Biochemist: The target is the damage-inducible protein DinB from Paenibacillus.

Target sequence: MLEMQSFIHRWNTHREVLHKLVDLNQEGLAEYKPWDGSMSYGELALHIAGSMEMFANTVIRGEFTPPQTKNEWTTMEDVRNLVHRYTESTSSLLASITEEQLQQEIALFGKTAPGFAILNMALDHEIHHKGQLFTFARVAGVSELPFFM

Starting minibinder sequence: FDAAALLDKVAEAGKKGEDAIRAAVLDFFADKDDVIFKSFDYDTEYTGFTHATLIFEHDGRELNVNLTFDKDSQEPDPNALFAFNAQIKYAN

Predicted starting complex, target first:
């Protein structure tokens, strides 16, 4: 059983680190791709933030709800601003989720799962990709990184 | 229509790219009565997800097929995608 205040606290802990990761001052970091075909650092940061919003909307609606906004950016400042907008939107969405929505079965991944399982998976997804961001930054040459939580 | 079966059908196609995805969905519906293909849209600009939208006509109604694929940054093939979700819904 998911307790939303505890979930939101866990999420905020990791999201605050994401904000620090997009505050890094390394030249060219937003466009950096560690291998051919990877997301860039900026794309990965936006994927993290946008995915959590997508999953929150999915739980609220009771059905898979794809992302509604395309990200347009060219600089790390753009990425930073977009991540902050996602944090504000997602915080509001998570605060509105009801117990009924947490228990509602939603079709996803070819199966059904209750809303709380989708939120737990969504946080796992954010943590997973945040770990990738740390690796991208390190390989890009960033020497000082925040603690992971 | 069986969205879980469609998801299974497109899973391997996601590893091969856009043309394979389109072909797999068309094949899924090829033996279905009076399902007429109308359009295919493929969009890679949504926060690291790829969306494929196919529109069919069935029984005089618009039938929407929405597929979502995730780009796994660990996958060495730059075109390989994981089939994440499939929806089959009438628009009206």
């Amino acid at each position: 059983m998911l307790e939303m205040q505890s979930f939101i606290h866990r999420w905020n802990t990791h999201r605050e680190v994401l904000h620090k990761l997009v505050d890094l001052n390394q030249e060219g970091l937003a466009e950096y791709k560690p291998w051919d075909g990877s997301m860039s650092y900026g794309e990965l940061a936006l994927h993290i933030a946008g995915s959590m919003e997508m999953f929150a909307n999915t739980v609220i609606r009771g059905e898979f709800t794809p992302p509604q906004t395309k990200n347009e950016w060219t600089t790390m400042e753009d990425v930073r601003n977009l991540v902050h907008r996602y944090t504000e939107s997602t915080s509001s969405l998570l605060a509105s989720i009801t117990e009924e929505q947490l228990q509602q079965e939603i079709a996803l991944f070819g199966k059904t799962a209750p809303g709380f399982a989708i939120l737990n998976m969504a946080l796992d997804h954010e943590i997973h990709h945040k770990g990738q961001l740390f690796t991208f930054a390190r390989v890009a040459g960033v020497s000082e990184l925040p603690f992971f939580m | 229509f069986d969205a879980a079966a469609l998801l299974d059908k497109v899973a391997e196609a996601g590893k091969k790219g856009e043309d394979a995805i389109r072909a797999a969905v068309l094949d899924f519906f090829a033996d279905k009565d009076d399902v007429i293909f109308k359009s295919f849209d493929y969009d890679t600009e949504y926060t690291g997800f790829t969306h494929a939208t196919l529109i069919f006509e069935h029984d005089g109604r618009e039938l929407n097929v929405n597929l979502t694929f995730d780009k796994d940054s660990q996958e060495p093939d730059p075109n390989a995608l994981f089939a994440f979700n499939a929806q089959i819904k009438y628009a009206n």

Structural biologist: All structures and binding outcomes here are computed predictions, not measurements.

Biochemist: Binder strand residue Phe49 rests against target His47, Ser51, Met54 and Pro67, while loop residue Gln74 grazes target Trp35 and Gln132. Does Phe49 to Lys with Gln74 to Met tighten or loosen the complex?

Structural biologist: It loosens the modelled complex, so the starting design remains the current lead. The mutant cannot be placed reliably. Swapping a packed ring for a charge may be responsible, but neither replacement is isolated.

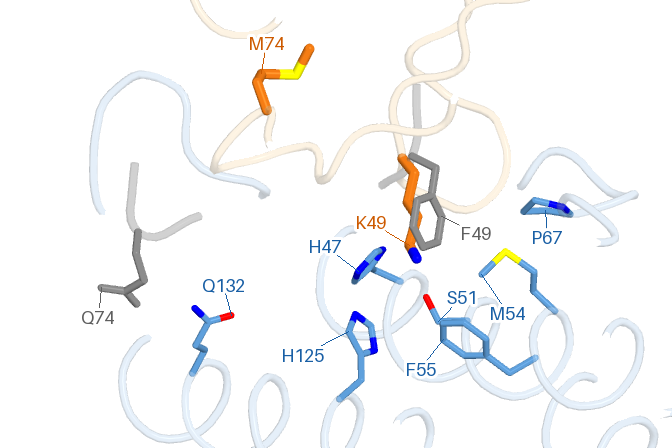
Phe49 to Lys and Gln74 to Met, overlaid on the earlier pose near target His47, Met54 and Gln132, with old side chains gray, new ones orange and target residues blue. Dashes in these pictures mark polar contacts in a single prediction; the text counts only contacts that most of the models share.

Biochemist: Binder helix residue Asp8 has no stable target contact. What would you anticipate from Asp8 to Glu?

Structural biologist: Essentially no change in predicted binding. Glutamate keeps the charge and likewise finds no lasting partner.

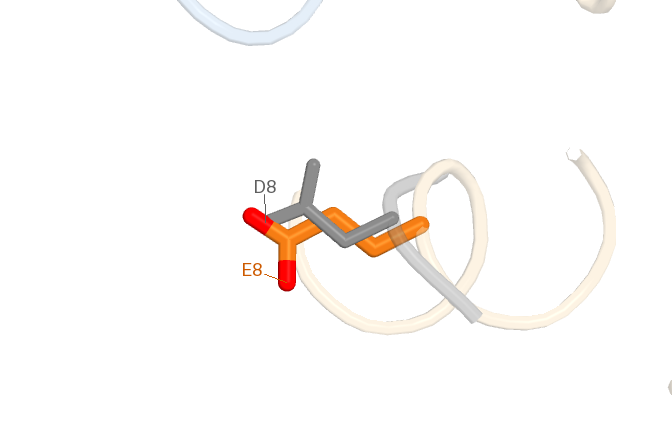
Asp8 to Glu, with no target residue close enough to show.

Biochemist: On the binder's strands, Asp70 brushes target His47 and His125, and Phe84 contacts target Met54, Phe55, Phe64 and Phe109. Could Asp70 to Glu with Phe84 to Val boost binding?

Structural biologist: Yes, predicted binding rises greatly, and this becomes the current lead. Glu70 hydrogen-bonds to both histidines, probably through its longer reach. Val84 meets target Phe64, Leu108 and Phe109, pairing backbones with Phe109. Either replacement, or both, could explain the gain.

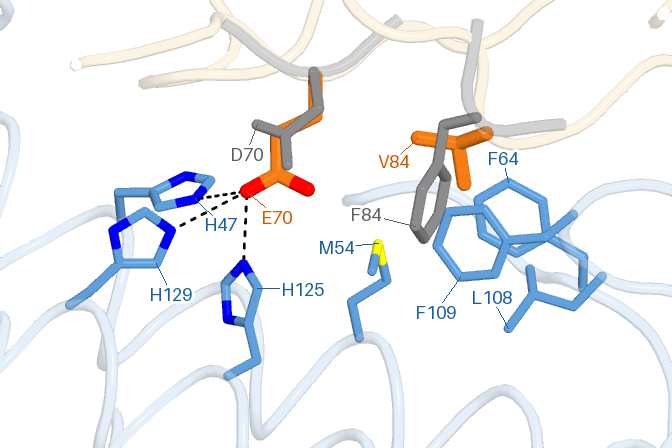
Asp70 to Glu and Phe84 to Val, with target His47, His125, Phe64 and Phe109.

Biochemist: Binder helix residue Leu7 skims target Phe109 and Gly110. Does Leu7 to Phe improve on the current lead?

Structural biologist: Yes, predicted binding improves, and Phe7 is kept. It settles against both residues, suggesting that the larger ring closes a gap.

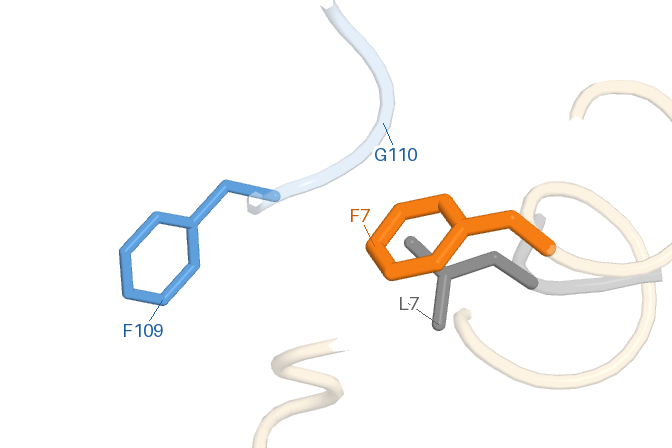
Leu7 to Phe beside target Phe109 and Gly110.

Biochemist: Binder loop residue Ser73 hydrogen-bonds to target Gln132. What does Ser73 to Trp do to affinity?

Structural biologist: It leaves predicted affinity about the same, so serine stays. Tryptophan contacts target Trp35, Met39, Leu44, His129, Gln132 and Phe136, but its bulk or the lost hydrogen bond may offset that packing.

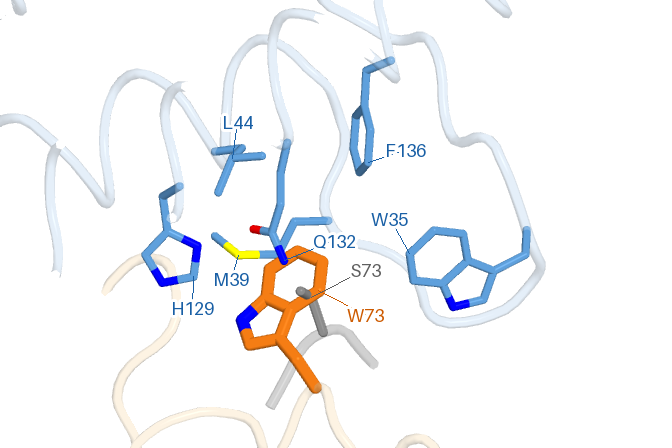
Ser73 to Trp among target Trp35, Met39, Gln132 and Phe136.

Biochemist: Binder loop residue Tyr46 lies against target Thr69 and Lys70. Does Tyr46 to Glu tighten or loosen the complex?

Structural biologist: It loosens the modelled complex severely. Glutamate touches target Lys70 and hydrogen-bonds to target Asn71 and Tyr86, but binder Thr47 loses its packing against target Glu43 and His47 and its bond to Asn71. The ring may help position this loop.

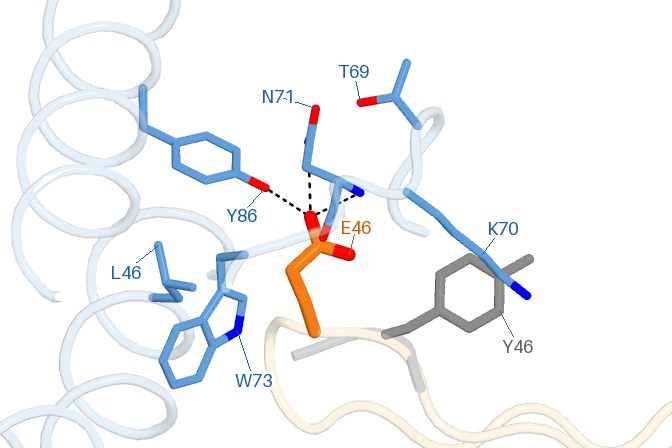
Tyr46 to Glu near target Thr69, Lys70, Asn71 and Tyr86, with the old binder overlaid on the new pose.

Biochemist: Binder loop residue Glu45 touches target Lys70, and strand residue Lys71 hydrogen-bonds to the target's Gly37 backbone. Could Glu45 to Lys with Lys71 to Arg boost binding?

Structural biologist: No, binding is predicted to fall. Arg71 adds contacts with target Ser38 and Met39, while Lys45 stays against target Lys70. Repulsion between those lysines is plausible, though arginine could also contribute.

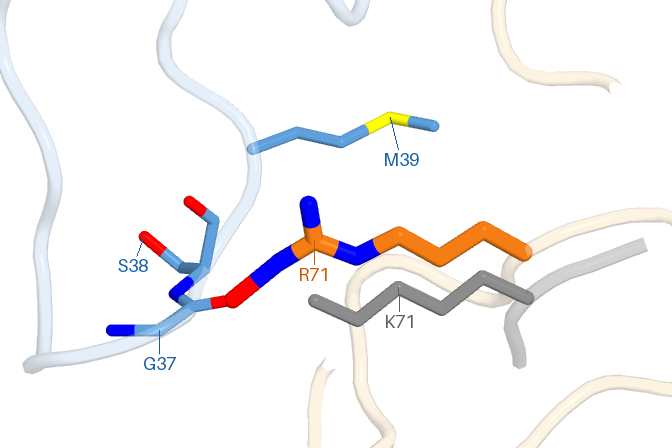
Lys71 to Arg beside target Gly37, Ser38 and Met39.

Biochemist: Binder strand residue His51 hydrogen-bonds to the target's Pro67 backbone, and binder Gln74 grazes target His128 and Gln132. Does His51 to Leu with Gln74 to Asp improve on the current lead?

Structural biologist: Yes, modelled binding improves, and both carry forward. Leu51 meets target Pro66, Asp74 meets target Trp35, and binder Tyr46 regains contact with target Pro67. Leucine may suit the nonpolar proline ring, but its contribution isn't isolated.

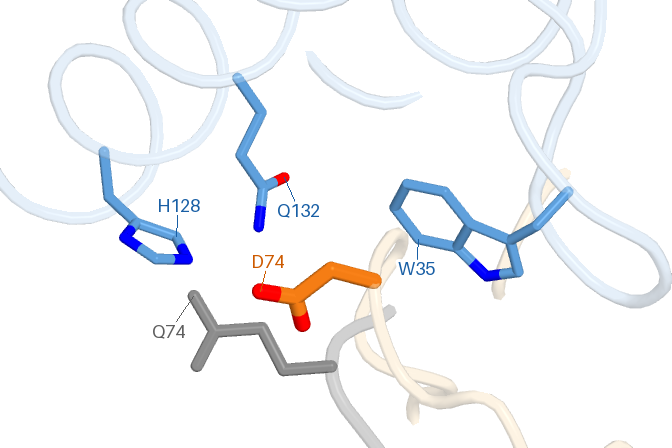
Gln74 to Asp near target Trp35, His128 and Gln132.

Biochemist: Binder Ser73 now touches target Met39 and Leu44 while bonding to Gln132. What does Ser73 to Met do to affinity?

Structural biologist: It raises predicted affinity and joins the current lead. Met73 nestles against target Trp35, Ser38, Met39 and Phe136, although binder Asp74 loses its Trp35 contact. A flexible chain probably fits this largely hydrophobic patch better than rigid tryptophan.

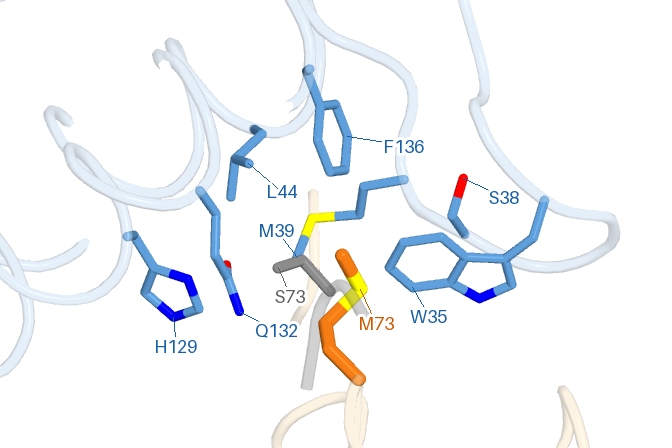
Ser73 to Met among target Trp35, Ser38, Met39 and Phe136.

Biochemist: Binder helix residue Lys16 has no lasting target contact, while binder Glu45 touches target Lys70. What would you expect from Lys16 to Gly with Glu45 to Gly?

Structural biologist: Essentially unchanged binding in the model. Gly45 hardly reaches Lys70, suggesting that glutamate's contact adds little.

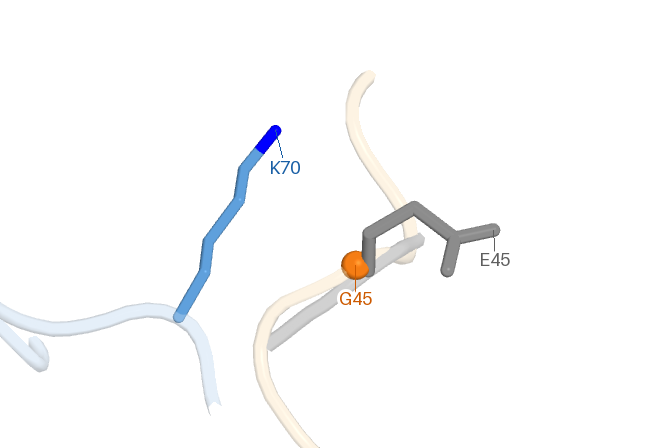
Glu45 to Gly beside target Lys70.

Biochemist: Binder strand residue Phe82 leans on target Phe109. Could Phe82 to Tyr strengthen binding?

Structural biologist: No, predicted binding stays level. The ring keeps that contact, and the hydroxyl finds no evident partner.

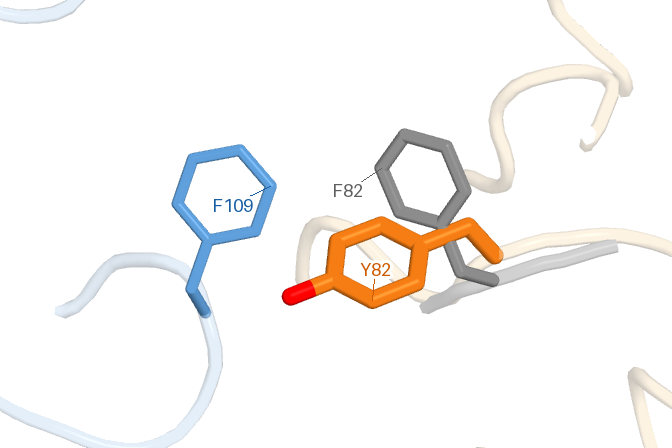
Phe82 to Tyr beside target Phe109.

Biochemist: Binder Phe49 still contacts target His47, Ser51, Met54 and Pro67. Does Phe49 to Tyr improve on the current lead?

Structural biologist: No, computed binding is on a par. Tyrosine keeps those contacts and hydrogen-bonds to target Ser51, while binder Glu70 loses a bond to target His129, perhaps an even trade.

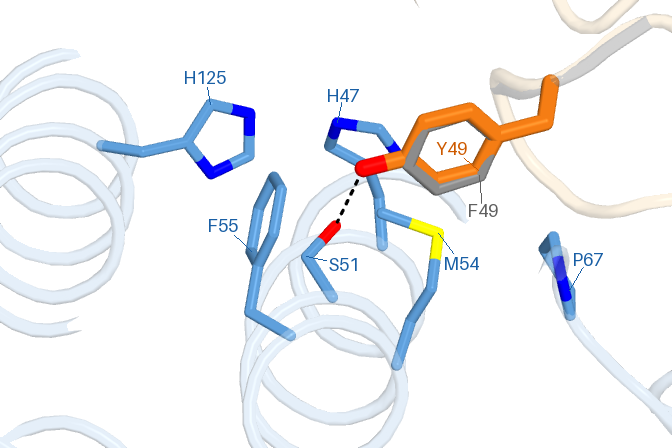
Phe49 to Tyr among target His47, Ser51, Met54 and Pro67.

Biochemist: Binder Thr47 touches target Glu43, Leu46 and His47, hydrogen-bonding to Asn71 and, through its backbone, to His47. Binder loop residue Pro76 has no stable contact. What does Thr47 to Gly with Pro76 to Asp do to affinity?

Structural biologist: It reduces predicted affinity. Gly47 retains only the backbone bond, and Asp76 gains no steady partner. Lost packing or floppier loops could be responsible, so neither replacement can be singled out.

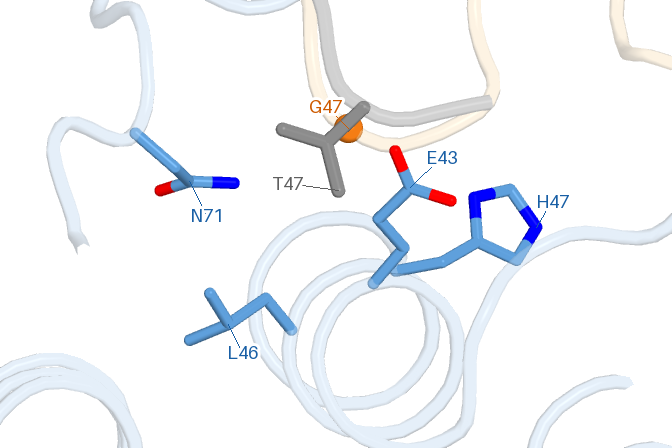
Thr47 to Gly near target Glu43, Leu46, His47 and Asn71.

Biochemist: Binder strand residue Ile36 lacks a steady contact, while binder Phe49 occupies the patch around target Met54. Does Ile36 to Thr with Phe49 to Tyr tighten or loosen the complex?

Structural biologist: Neither; modelled binding is about the same. Thr36 stays unengaged, and Tyr49 again bonds to target Ser51 without apparent benefit.

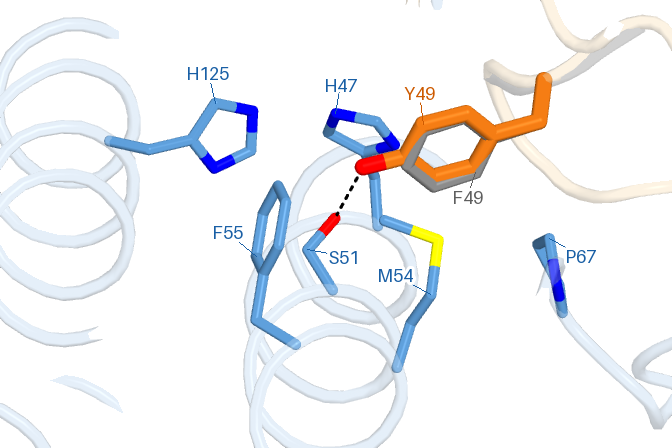
Phe49 to Tyr with target His47, Ser51, Met54 and Pro67.

Biochemist: With binder Thr47 against target Glu43, Leu46 and His47, and Phe49 on its usual patch, what would you anticipate from Thr47 to Asp with Phe49 to Tyr?

Structural biologist: Essentially no predicted change. Tyr49 bonds as before. Asp47 loses some packing but still touches target Leu46 and hydrogen-bonds to His47 and Asn71, which may be enough.

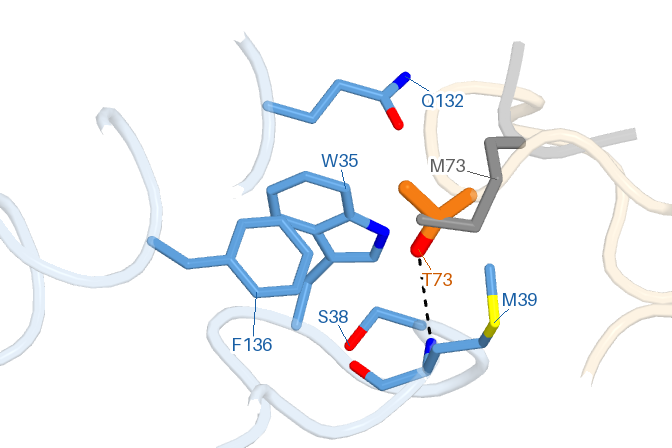
Met73 to Thr near target Trp35, Met39 and Phe136.

Biochemist: Separately, binder strand residue Thr68 touches target Phe64, and binder Met73 contacts target Trp35, Ser38, Met39 and Phe136. Could Thr68 to Leu with Met73 to Thr boost binding?

Structural biologist: No, predicted binding declines. Leu68 adds target Met54 and Pro67. Thr73 hydrogen-bonds to target Trp35 and Met39 but packs only against Phe136, and contacts elsewhere shift. Losing methionine's packing may outweigh the gains, though leucine could share the blame.

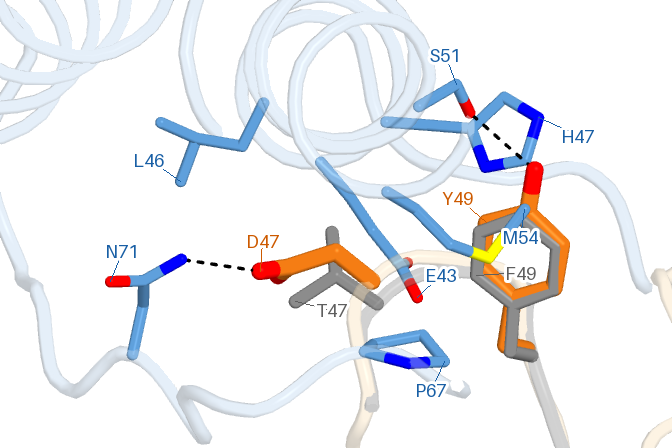
Thr47 to Asp and Phe49 to Tyr near target Leu46, His47, Ser51 and Asn71.

Biochemist: Binder Glu45 still touches target Lys70. Does Glu45 to Gly alone improve on the current lead?

Structural biologist: No, predicted binding is comparable. The contact nearly vanishes, again suggesting that it is dispensable.

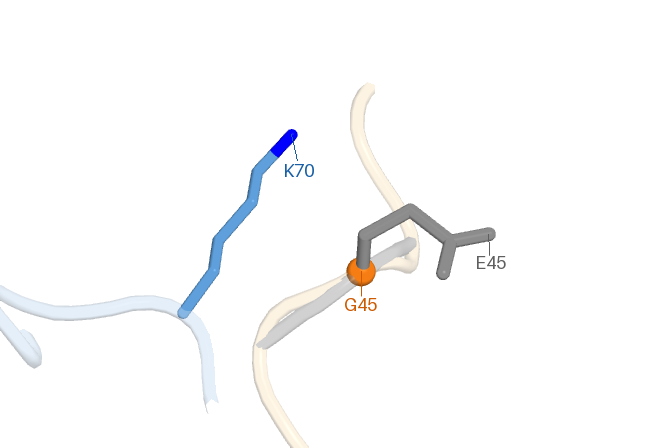
Glu45 to Gly next to target Lys70.

Biochemist: Which design ranks best overall?

Structural biologist: The current lead, carrying Phe7, Leu51, Glu70, Met73, Asp74 and Val84. Its interface is confidently modelled, and it is predicted to bind far better than the start.

Final sequence: FDAAALFDKVAEAGKKGEDAIRAAVLDFFADKDDVIFKSFDYDTEYTGFTLATLIFEHDGRELNVNLTFEKDMDEPDPNALFAVNAQIKYAN

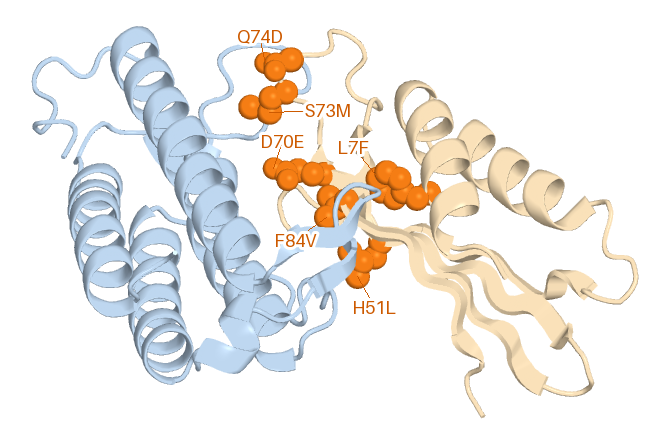
The final complex, with the target pale blue, the binder pale orange and side chains that differ from the start as orange spheres.

Biochemist: What does this target want from a binder?

Structural biologist: The predictions favor aromatic rings at binder position 7 against target Phe109, at 46 against target Thr69 and Lys70, and at 49 against target Met54, where Phe and Tyr both serve. Binder position 73 does best with flexible, hydrophobic methionine beside target Trp35 and Phe136.

Paired replacements suggest, less directly, binder Glu70 reaching the target histidines, compact Val84 beside target Phe109, Leu51 against target Pro66, and a small hydrogen-bonding side chain at binder position 47. The predictions argue against glutamate at binder position 46 and, more tentatively, lysine at 45 or 49, glycine at 47 and threonine at 73. They favor a good fit over simply adding contacts.